# A nanobody at the helix and strand edge of HypA

The starting design is a nanobody (VHH) set against HypA, a bacterial hydrogenase maturation factor. Both chains are numbered sequentially, not by an antibody scheme.

Target: MHEMAIAQSIIEIVEREARKHNSSGVRKVKVQIGEFSGVVKEALEFSFEIAKSGTVAENAELEIEIVEFKARCKVCGFEINGVDDFNLFCSRCGDPMEIVSGREMRVEYIEIE

Starting nanobody: QVQLQESGGGVVGPGGSLRLACAFSGRTEGLDRLAWFRQTPGEERDFVAAIYPASGATSYGDFVEGRFTITRDNAKNTVNLQMNFLKPEDTADYYCAAIYLTPLGINIIYWGQGTQVTVSS

A model of the two together, with the target as the first chain:
């Protein structure tokens, strides 16, 4: 995963949506990034500063929400939190674990001037 | 384009009431909800209340506890926030917002300029 490519995709989305609203500027972009996504927050912040230059988002603040990793057993409901303890199979009953959150990579909102 | 103008803020004693108004003008395509938020210095804006134009449904922040009512006057294009039983912790700048929802599920937020509410003894 390359944070610059993600930052460029965010900027493309922002420019497209701002154009639809005839906006001259974007104040903030909020994104949700899952813990299990492999994205480094600081690297994405740096990449966004580069990618936003010369665009409608030139003065925009990037806000990143890190979404906690969670998995749950479909059968018994046992939950684990955090990536360090993840196992494909439930430690209580042996059935497969389902990832509930932590893989997000999306724009949540854009504040327009 | 989209414009929001708040009014009705002021100073009131504990237990008092205020009615905020927000004049909205803007396109209706994609408009998901009109809302009130509040902010104290140095903090992020907190959700107060929203009204969804398509359904008329309303939603409130937990701290409201039934004390505030959001309503919409379609004829005047206004959104009102009736605030009753005000407490000192309700002191804040109150902002009107227009929130559009794109087909991709992205919220597009326009903010008003804010109106100050001060609750003091």
């Amino acid at each position: 995963m390359h944070e610059m490519a993600i930052a460029q995709s965010i900027i493309e989305i922002v420019e497209r949506e701002a154009r639809k609203h005839n906006s001259s500027g974007v104040r903030k972009v909020k994104v949700q990034i899952g813990e299990f996504s492999g994205v480094v927050k600081e690297a994405l912040e740096f990449s966004f500063e580069i990618a936003k230059s010369g665009t409608v988002a030139e003065n925009a603040e990037l806000e990143i929400e890190i979404v906690e990793f969670k998995a749950r057993c479909k059968v018994c409901g046992f939950e684990i939190n955090g990536v360090d303890d993840f196992n494909l199979f439930c430690s209580r009953c042996g059935d497969p674990m389902e990832i509930v959150s932590g893989r997000e990579m999306r724009v949540e909102y854009i504040e327009i001037e | 384009q989209v414009q929001l103008q708040e009014s009705g803020g002021g100073v009131v004693g504990p237990g008092g009431s205020l009615r905020l108004a927000c004049a909205f003008s803007g396109r209706t395509e994609g408009l998901d909800r009109l809302a009130w938020f509040r902010q104290t210095p140095g903090e992020e804006r907190d959700f107060v209340a929203a009204i969804y134009p398509a359904s008329g449904a309303t939603s409130y922040g937990d701290f409201v506890e039934g004390r505030f009512t959001i309503t919409r006057d379609n004829a005047k294009n206004t959104v009102n926030l009736q605030m009753n039983f005000l407490k000192p912790e309700d002191t804040a700048d109150y902002y009107c917002a227009a929130i559009y929802l794109t087909p991709l599920g992205i919220n597009i937020i326009y903010w008003g300029q804010g109106t100050q509410v001060t609750v003091s003894s």

The binder's CDR3 lies along a target strand, where binder N107 and I109 form backbone hydrogen bonds to target E108, I110 and I112. Binder I106 packs against this strand, and binder I108 reaches from it to target H21 on the neighbouring helix. Binder Y100, T102 and Y110 also touch the helix, while framework W111 meets target E111.

All structures and effects on binding here are computed, not measured, and may be mistaken. Each variant is compared with its parent, the best design up to that point.

## Between strand and helix

The paired replacements I106V and I108F are predicted to diminish binding sharply. In the parent, binder I106 rests on target V107, Y109 and I110, and binder I108 on target H21, I110 and I112. The variant has no reliable placement. Valine may leave a gap or phenylalanine may crowd the site, but their effects cannot be separated.

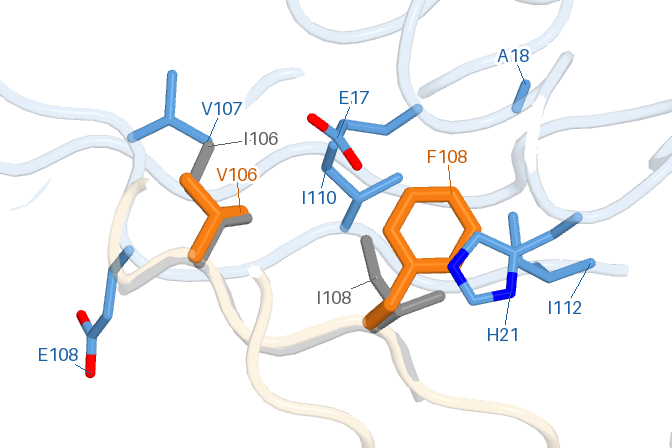
Binder I108F and I106V near target E17, H21, V107, I110 and I112, with old side chains gray, new ones orange and target residues blue. Only one of the repeated predictions is pictured each time, with dashes for its possible hydrogen bonds; the text follows the consensus of the predictions, so the two can differ.

I108A alone is expected to reduce affinity greatly. Again the model finds no dependable arrangement. Alanine lacks most of the hydrocarbon that spans target H21, I110 and I112, suggesting that filling this space helps anchor the loop.

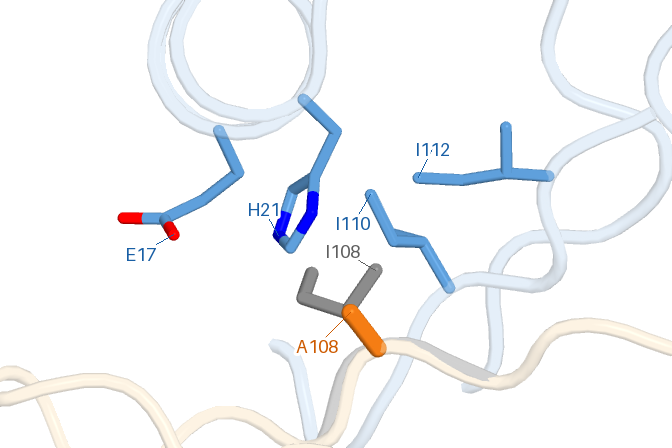
Binder I108A with target E17, H21, I110 and I112.

## The helix face

T102S is predicted to strengthen binding. Binder T102 packs against target E17, whereas serine only grazes it. Removing a methyl group beside a carboxylate may ease an awkward fit, though the contacts do not establish this. The variant becomes the parent.

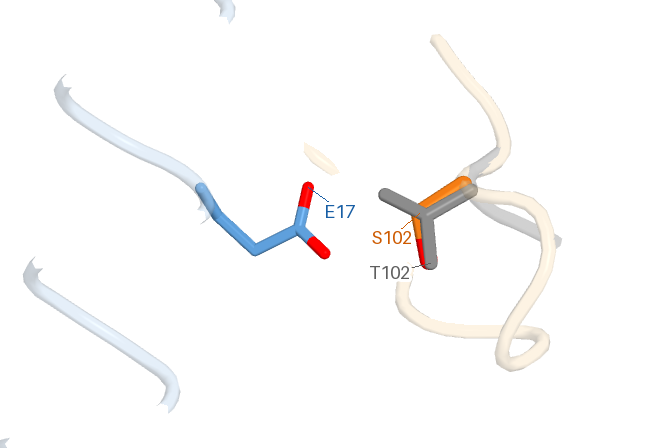
Binder T102S beside target E17.

Affinity is expected to rise again with Y100F, which is also kept. Either binder ring lies against target H21, so the tyrosine hydroxyl appears dispensable, and removing it may save the cost of shielding a polar group from water. Binder R27 in CDR1 also gains a hydrogen bond to the backbone of target K20.

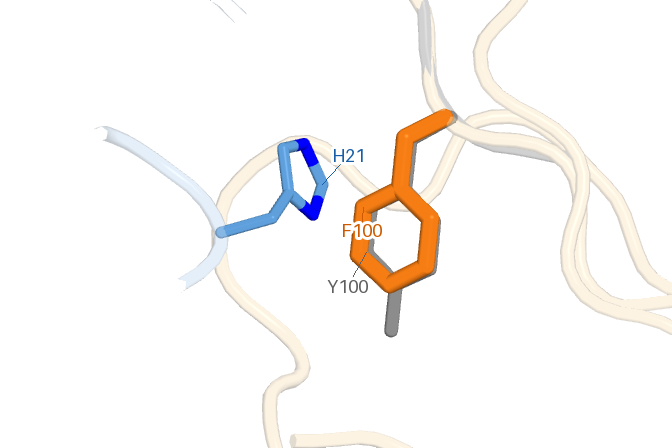
Binder Y100F beside target H21.

Together, R27N and P103L are predicted to leave binding about the same. Binder R27 gives up its bond to target K20 and its packing on H21, and binder P103 its faint contact with K20. Neither new residue engages the target steadily, so these contacts seem expendable. The parent stays.

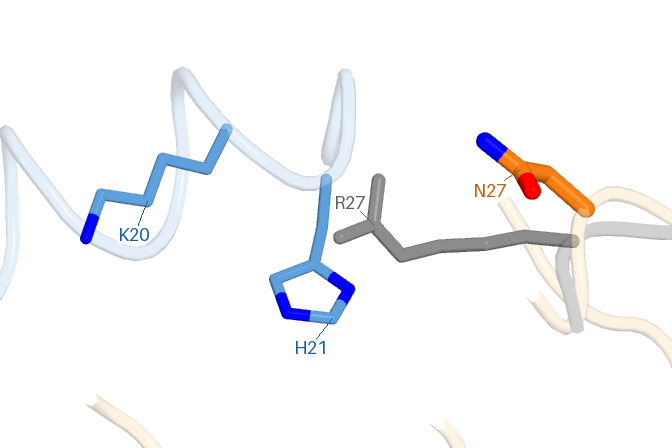
Binder R27N with target K20 and H21.

## Along the strand edge

I108R is predicted to weaken binding. The parent's isoleucine touches target E17, H21, I110 and I112. Arginine keeps the packing on the last three, forms a salt bridge with E17 and hydrogen-bonds to H21. Elsewhere, binder I106 and W111 gain contacts, but binder R27 and F100 lose their hold on the helix. The new polar bonds may not repay the cost of fitting a long, charged side chain into a largely nonpolar space.

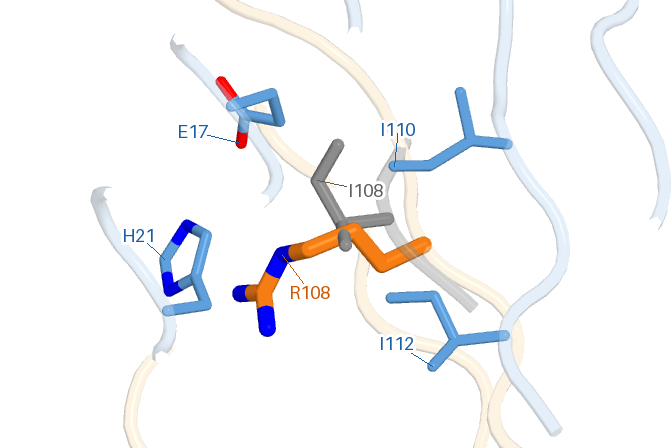
Binder I108R among target E17, H21, I110 and I112.

I106Y is expected to reduce affinity. The binder's tyrosine retains target V107 and I110, adds packing on I13, E17 and E108, and hydrogen-bonds to E17, while binder Y110 picks up target E113. It gives up the isoleucine's contact with target Y109. A compact side chain may fit the strand better, since the wider reach brings no predicted benefit.

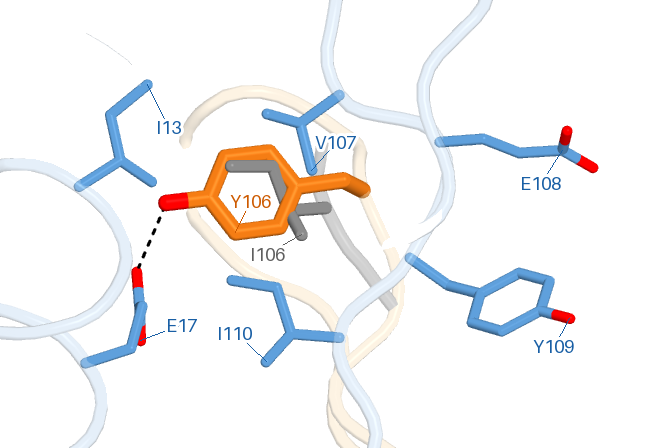
Binder I106Y with target I13, E17 and V107 through I110.

Combining S102R with I109H is predicted to diminish binding severely. In the parent, binder S102 brushes target E17, and binder I109 packs on target Y109 and E111 while its backbone pairs with I110 and I112. The variant cannot be placed with confidence. Added bulk at the helix or a more polar side chain on the strand could be responsible.

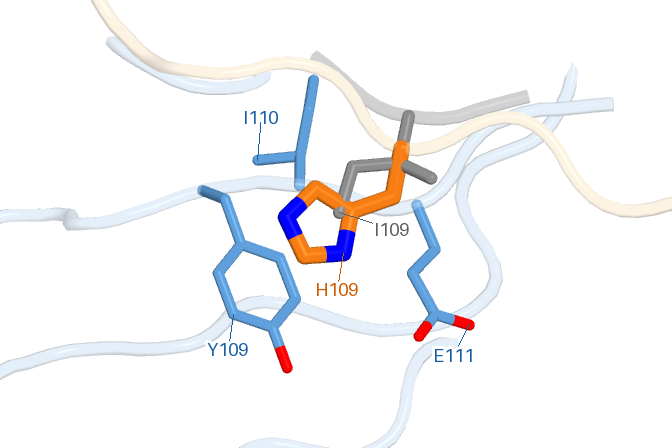
Binder I109H with target Y109, I110 and E111.

A large loss of affinity is expected for F100N with N107Y. At binder position 107, tyrosine preserves the backbone bonds to target E108 and I110 and the packing on Y109. At position 100, asparagine scarcely reaches target H21, and binder R27 also loses its helix contacts. The missing ring is a plausible cause, but this pair does not isolate it.

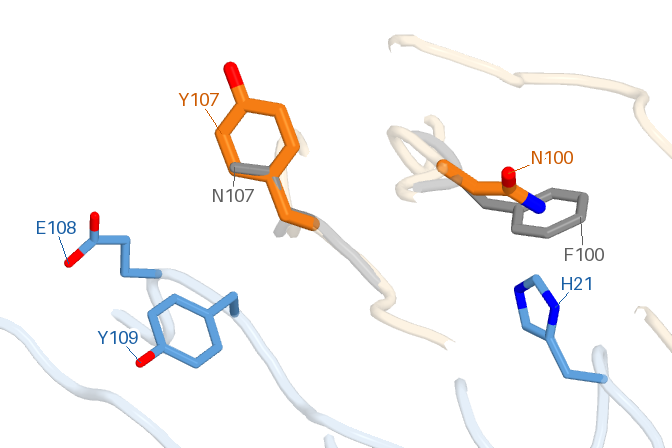
Binder N107Y and F100N with target H21, E108 and Y109.

## CDR1 and the rim of the helix

R33K is predicted to make little difference to binding and is not kept. Neither side chain at this binder CDR1 position has a lasting contact with HypA, and the positive charge is conserved.

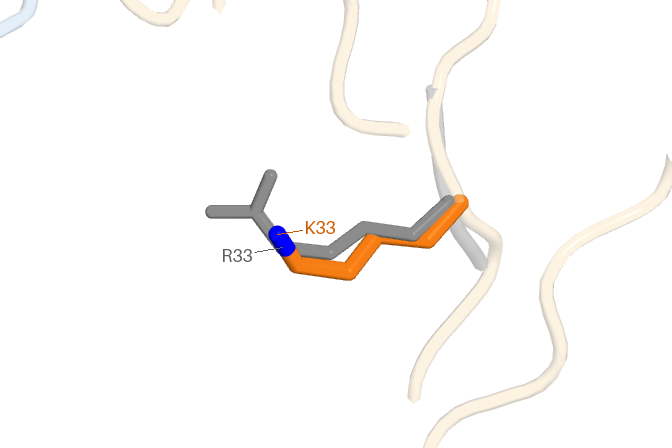
Binder R33K, with no target residue near enough to be drawn.

R27W is predicted to weaken binding. Tryptophan loses the binder arginine's contacts with target K20 and H21 and makes no stable ones of its own. The earlier asparagine variant lost the same contacts harmlessly, so their loss does not explain this result. The bulky ring may instead disturb the loop.

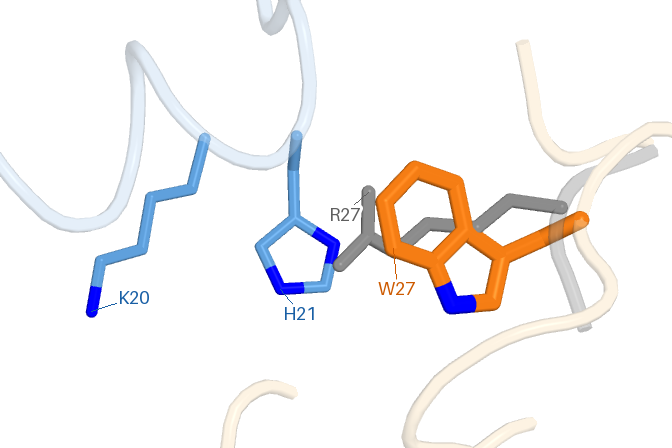
Binder R27W with target K20 and H21.

F100L with S102Y is expected to reduce affinity drastically. The parent holds binder F100 against target H21 and S102 lightly beside E17, but the variant has no trustworthy pose. Losing one ring and introducing another could each disrupt the fit to the helix, and neither is tested alone.

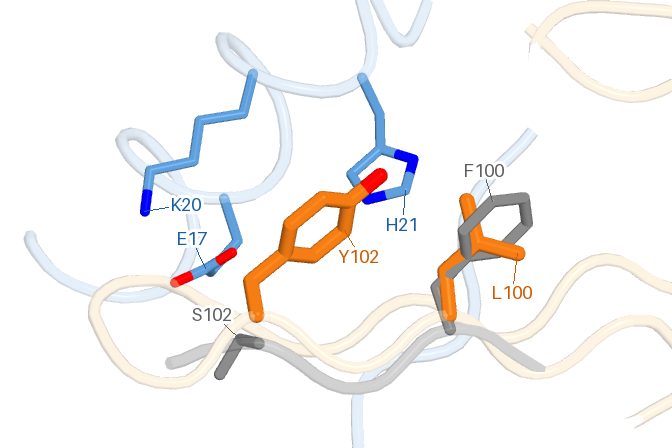
Binder S102Y and F100L laid onto the parent's pose, with target E17, K20 and H21.

Predicted binding is essentially unchanged by P103S. The binder's serine, like its proline, only skims target K20, which suggests that proline's rigidity matters little here.

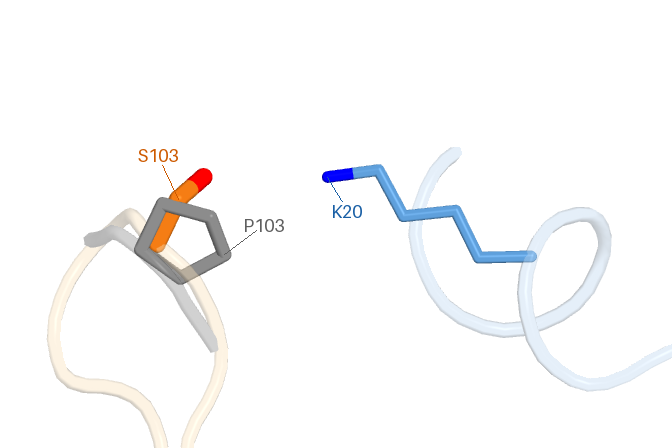
Binder P103S beside target K20.

P103L, now on its own, is expected to leave affinity about level. The binder's leucine loses even the faint contact with target K20, consistent with a peripheral, tolerant position. The parent keeps its proline.

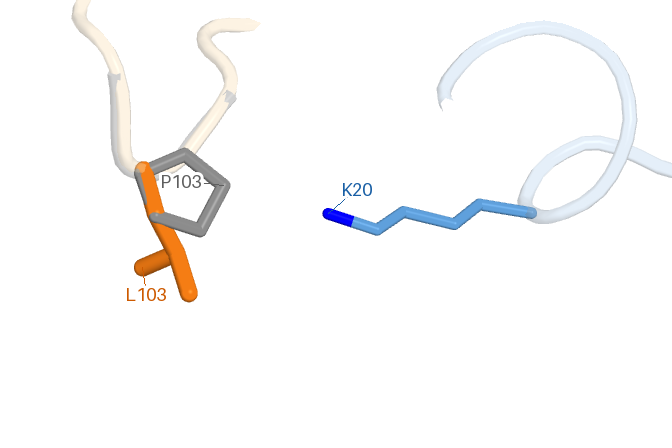
Binder P103L beside target K20.

## The paired strand and its flanks

N107D with Y110I is predicted to boost binding. Binder D107 keeps the asparagine's backbone bonds to target E108 and I110 and its packing on Y109. Binder I110 still packs on target I112 but lacks the tyrosine's hydrogen bond and packing with H21. Binder R27 leaves the helix, while binder Q1 gains hydrogen bonds to the backbone of target H21 and E113. The smaller residue at 110 may make room for the binder's N-terminus, but neither replacement can be credited alone. Both are carried forward.

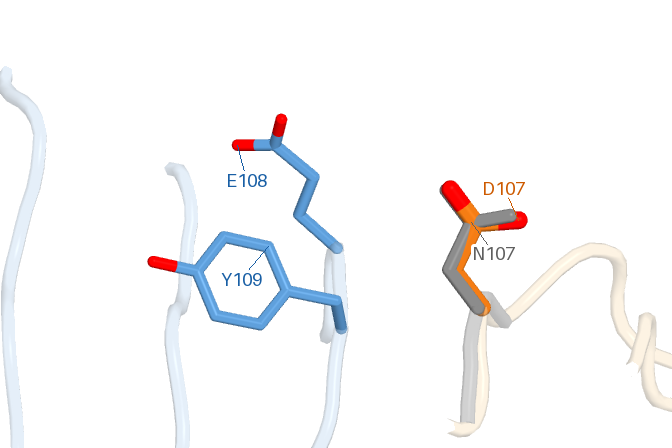
Binder N107D with target E108 and Y109.

D107Y is predicted to diminish binding and is not kept. The binder's tyrosine retains the backbone pairing and the contact with target Y109, but the bonds from binder Q1 disappear. Binder E44 also moves away from the like charge of target E63, without rescuing the variant. The local contacts do not explain the loss, though a subtle shift of the whole nanobody might.

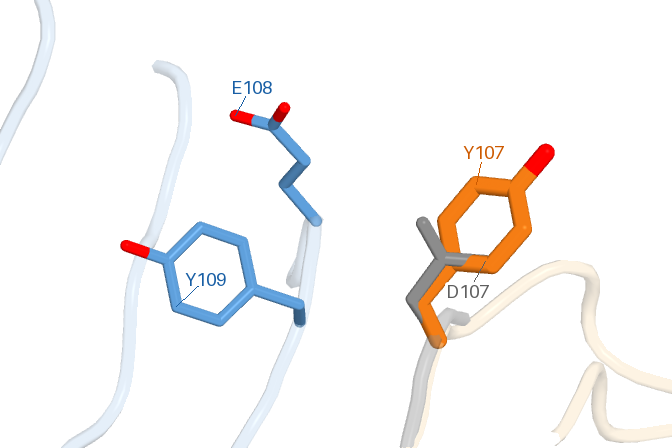
Binder D107Y with target E108 and Y109.

## The assembled interface

The best design carries Y100F, T102S, N107D and Y110I. It is expected to have much higher affinity than the starting nanobody, and its interface is modelled with confidence.

Final nanobody: QVQLQESGGGVVGPGGSLRLACAFSGRTEGLDRLAWFRQTPGEERDFVAAIYPASGATSYGDFVEGRFTITRDNAKNTVNLQMNFLKPEDTADYYCAAIFLSPLGIDIIIWGQGTQVTVSS

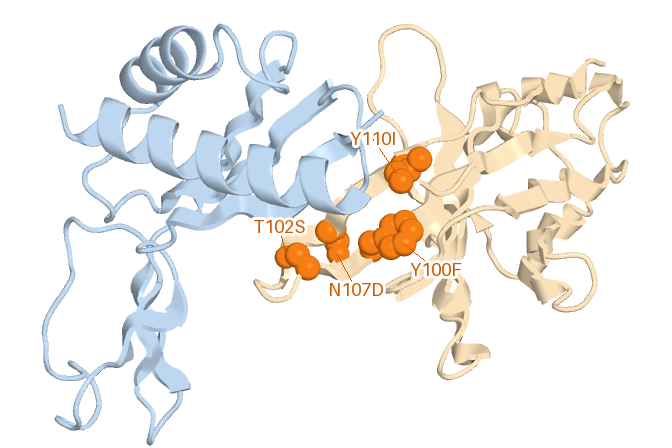
The final complex, with HypA pale blue, the nanobody pale orange and side chains that differ from the start as orange spheres.

The predictions favor a CDR3 whose backbone at positions 107 and 109 pairs with the target strand from E108 to I112. They favor isoleucine at binder 106 and especially at 108, which links target I110 and I112 to E17 and H21 on the helix. Binder I109 and W111 cover target Y109 and E111, although neither is varied alone.

Against the helix, the preferred binder residues are phenylalanine at 100, on target H21, and a small serine at 102, beside E17. Aspartate at binder 107 and isoleucine at 110 are favored as a pair. In the framework, binder Q1 bonds to the target backbone and binder E44 forms a salt bridge with target K28. Like charges remain close, binder E44 to target E63 and binder R45 to target R27, and changes there are untested.

Binder position 103 tolerates the replacements tried, as does 33. The predictions argue against alanine or arginine at binder 108, tyrosine at 106 or 107, and tryptophan at 27. On this surface they favor compact nonpolar packing around the paired backbone over larger side chains that add polar contacts.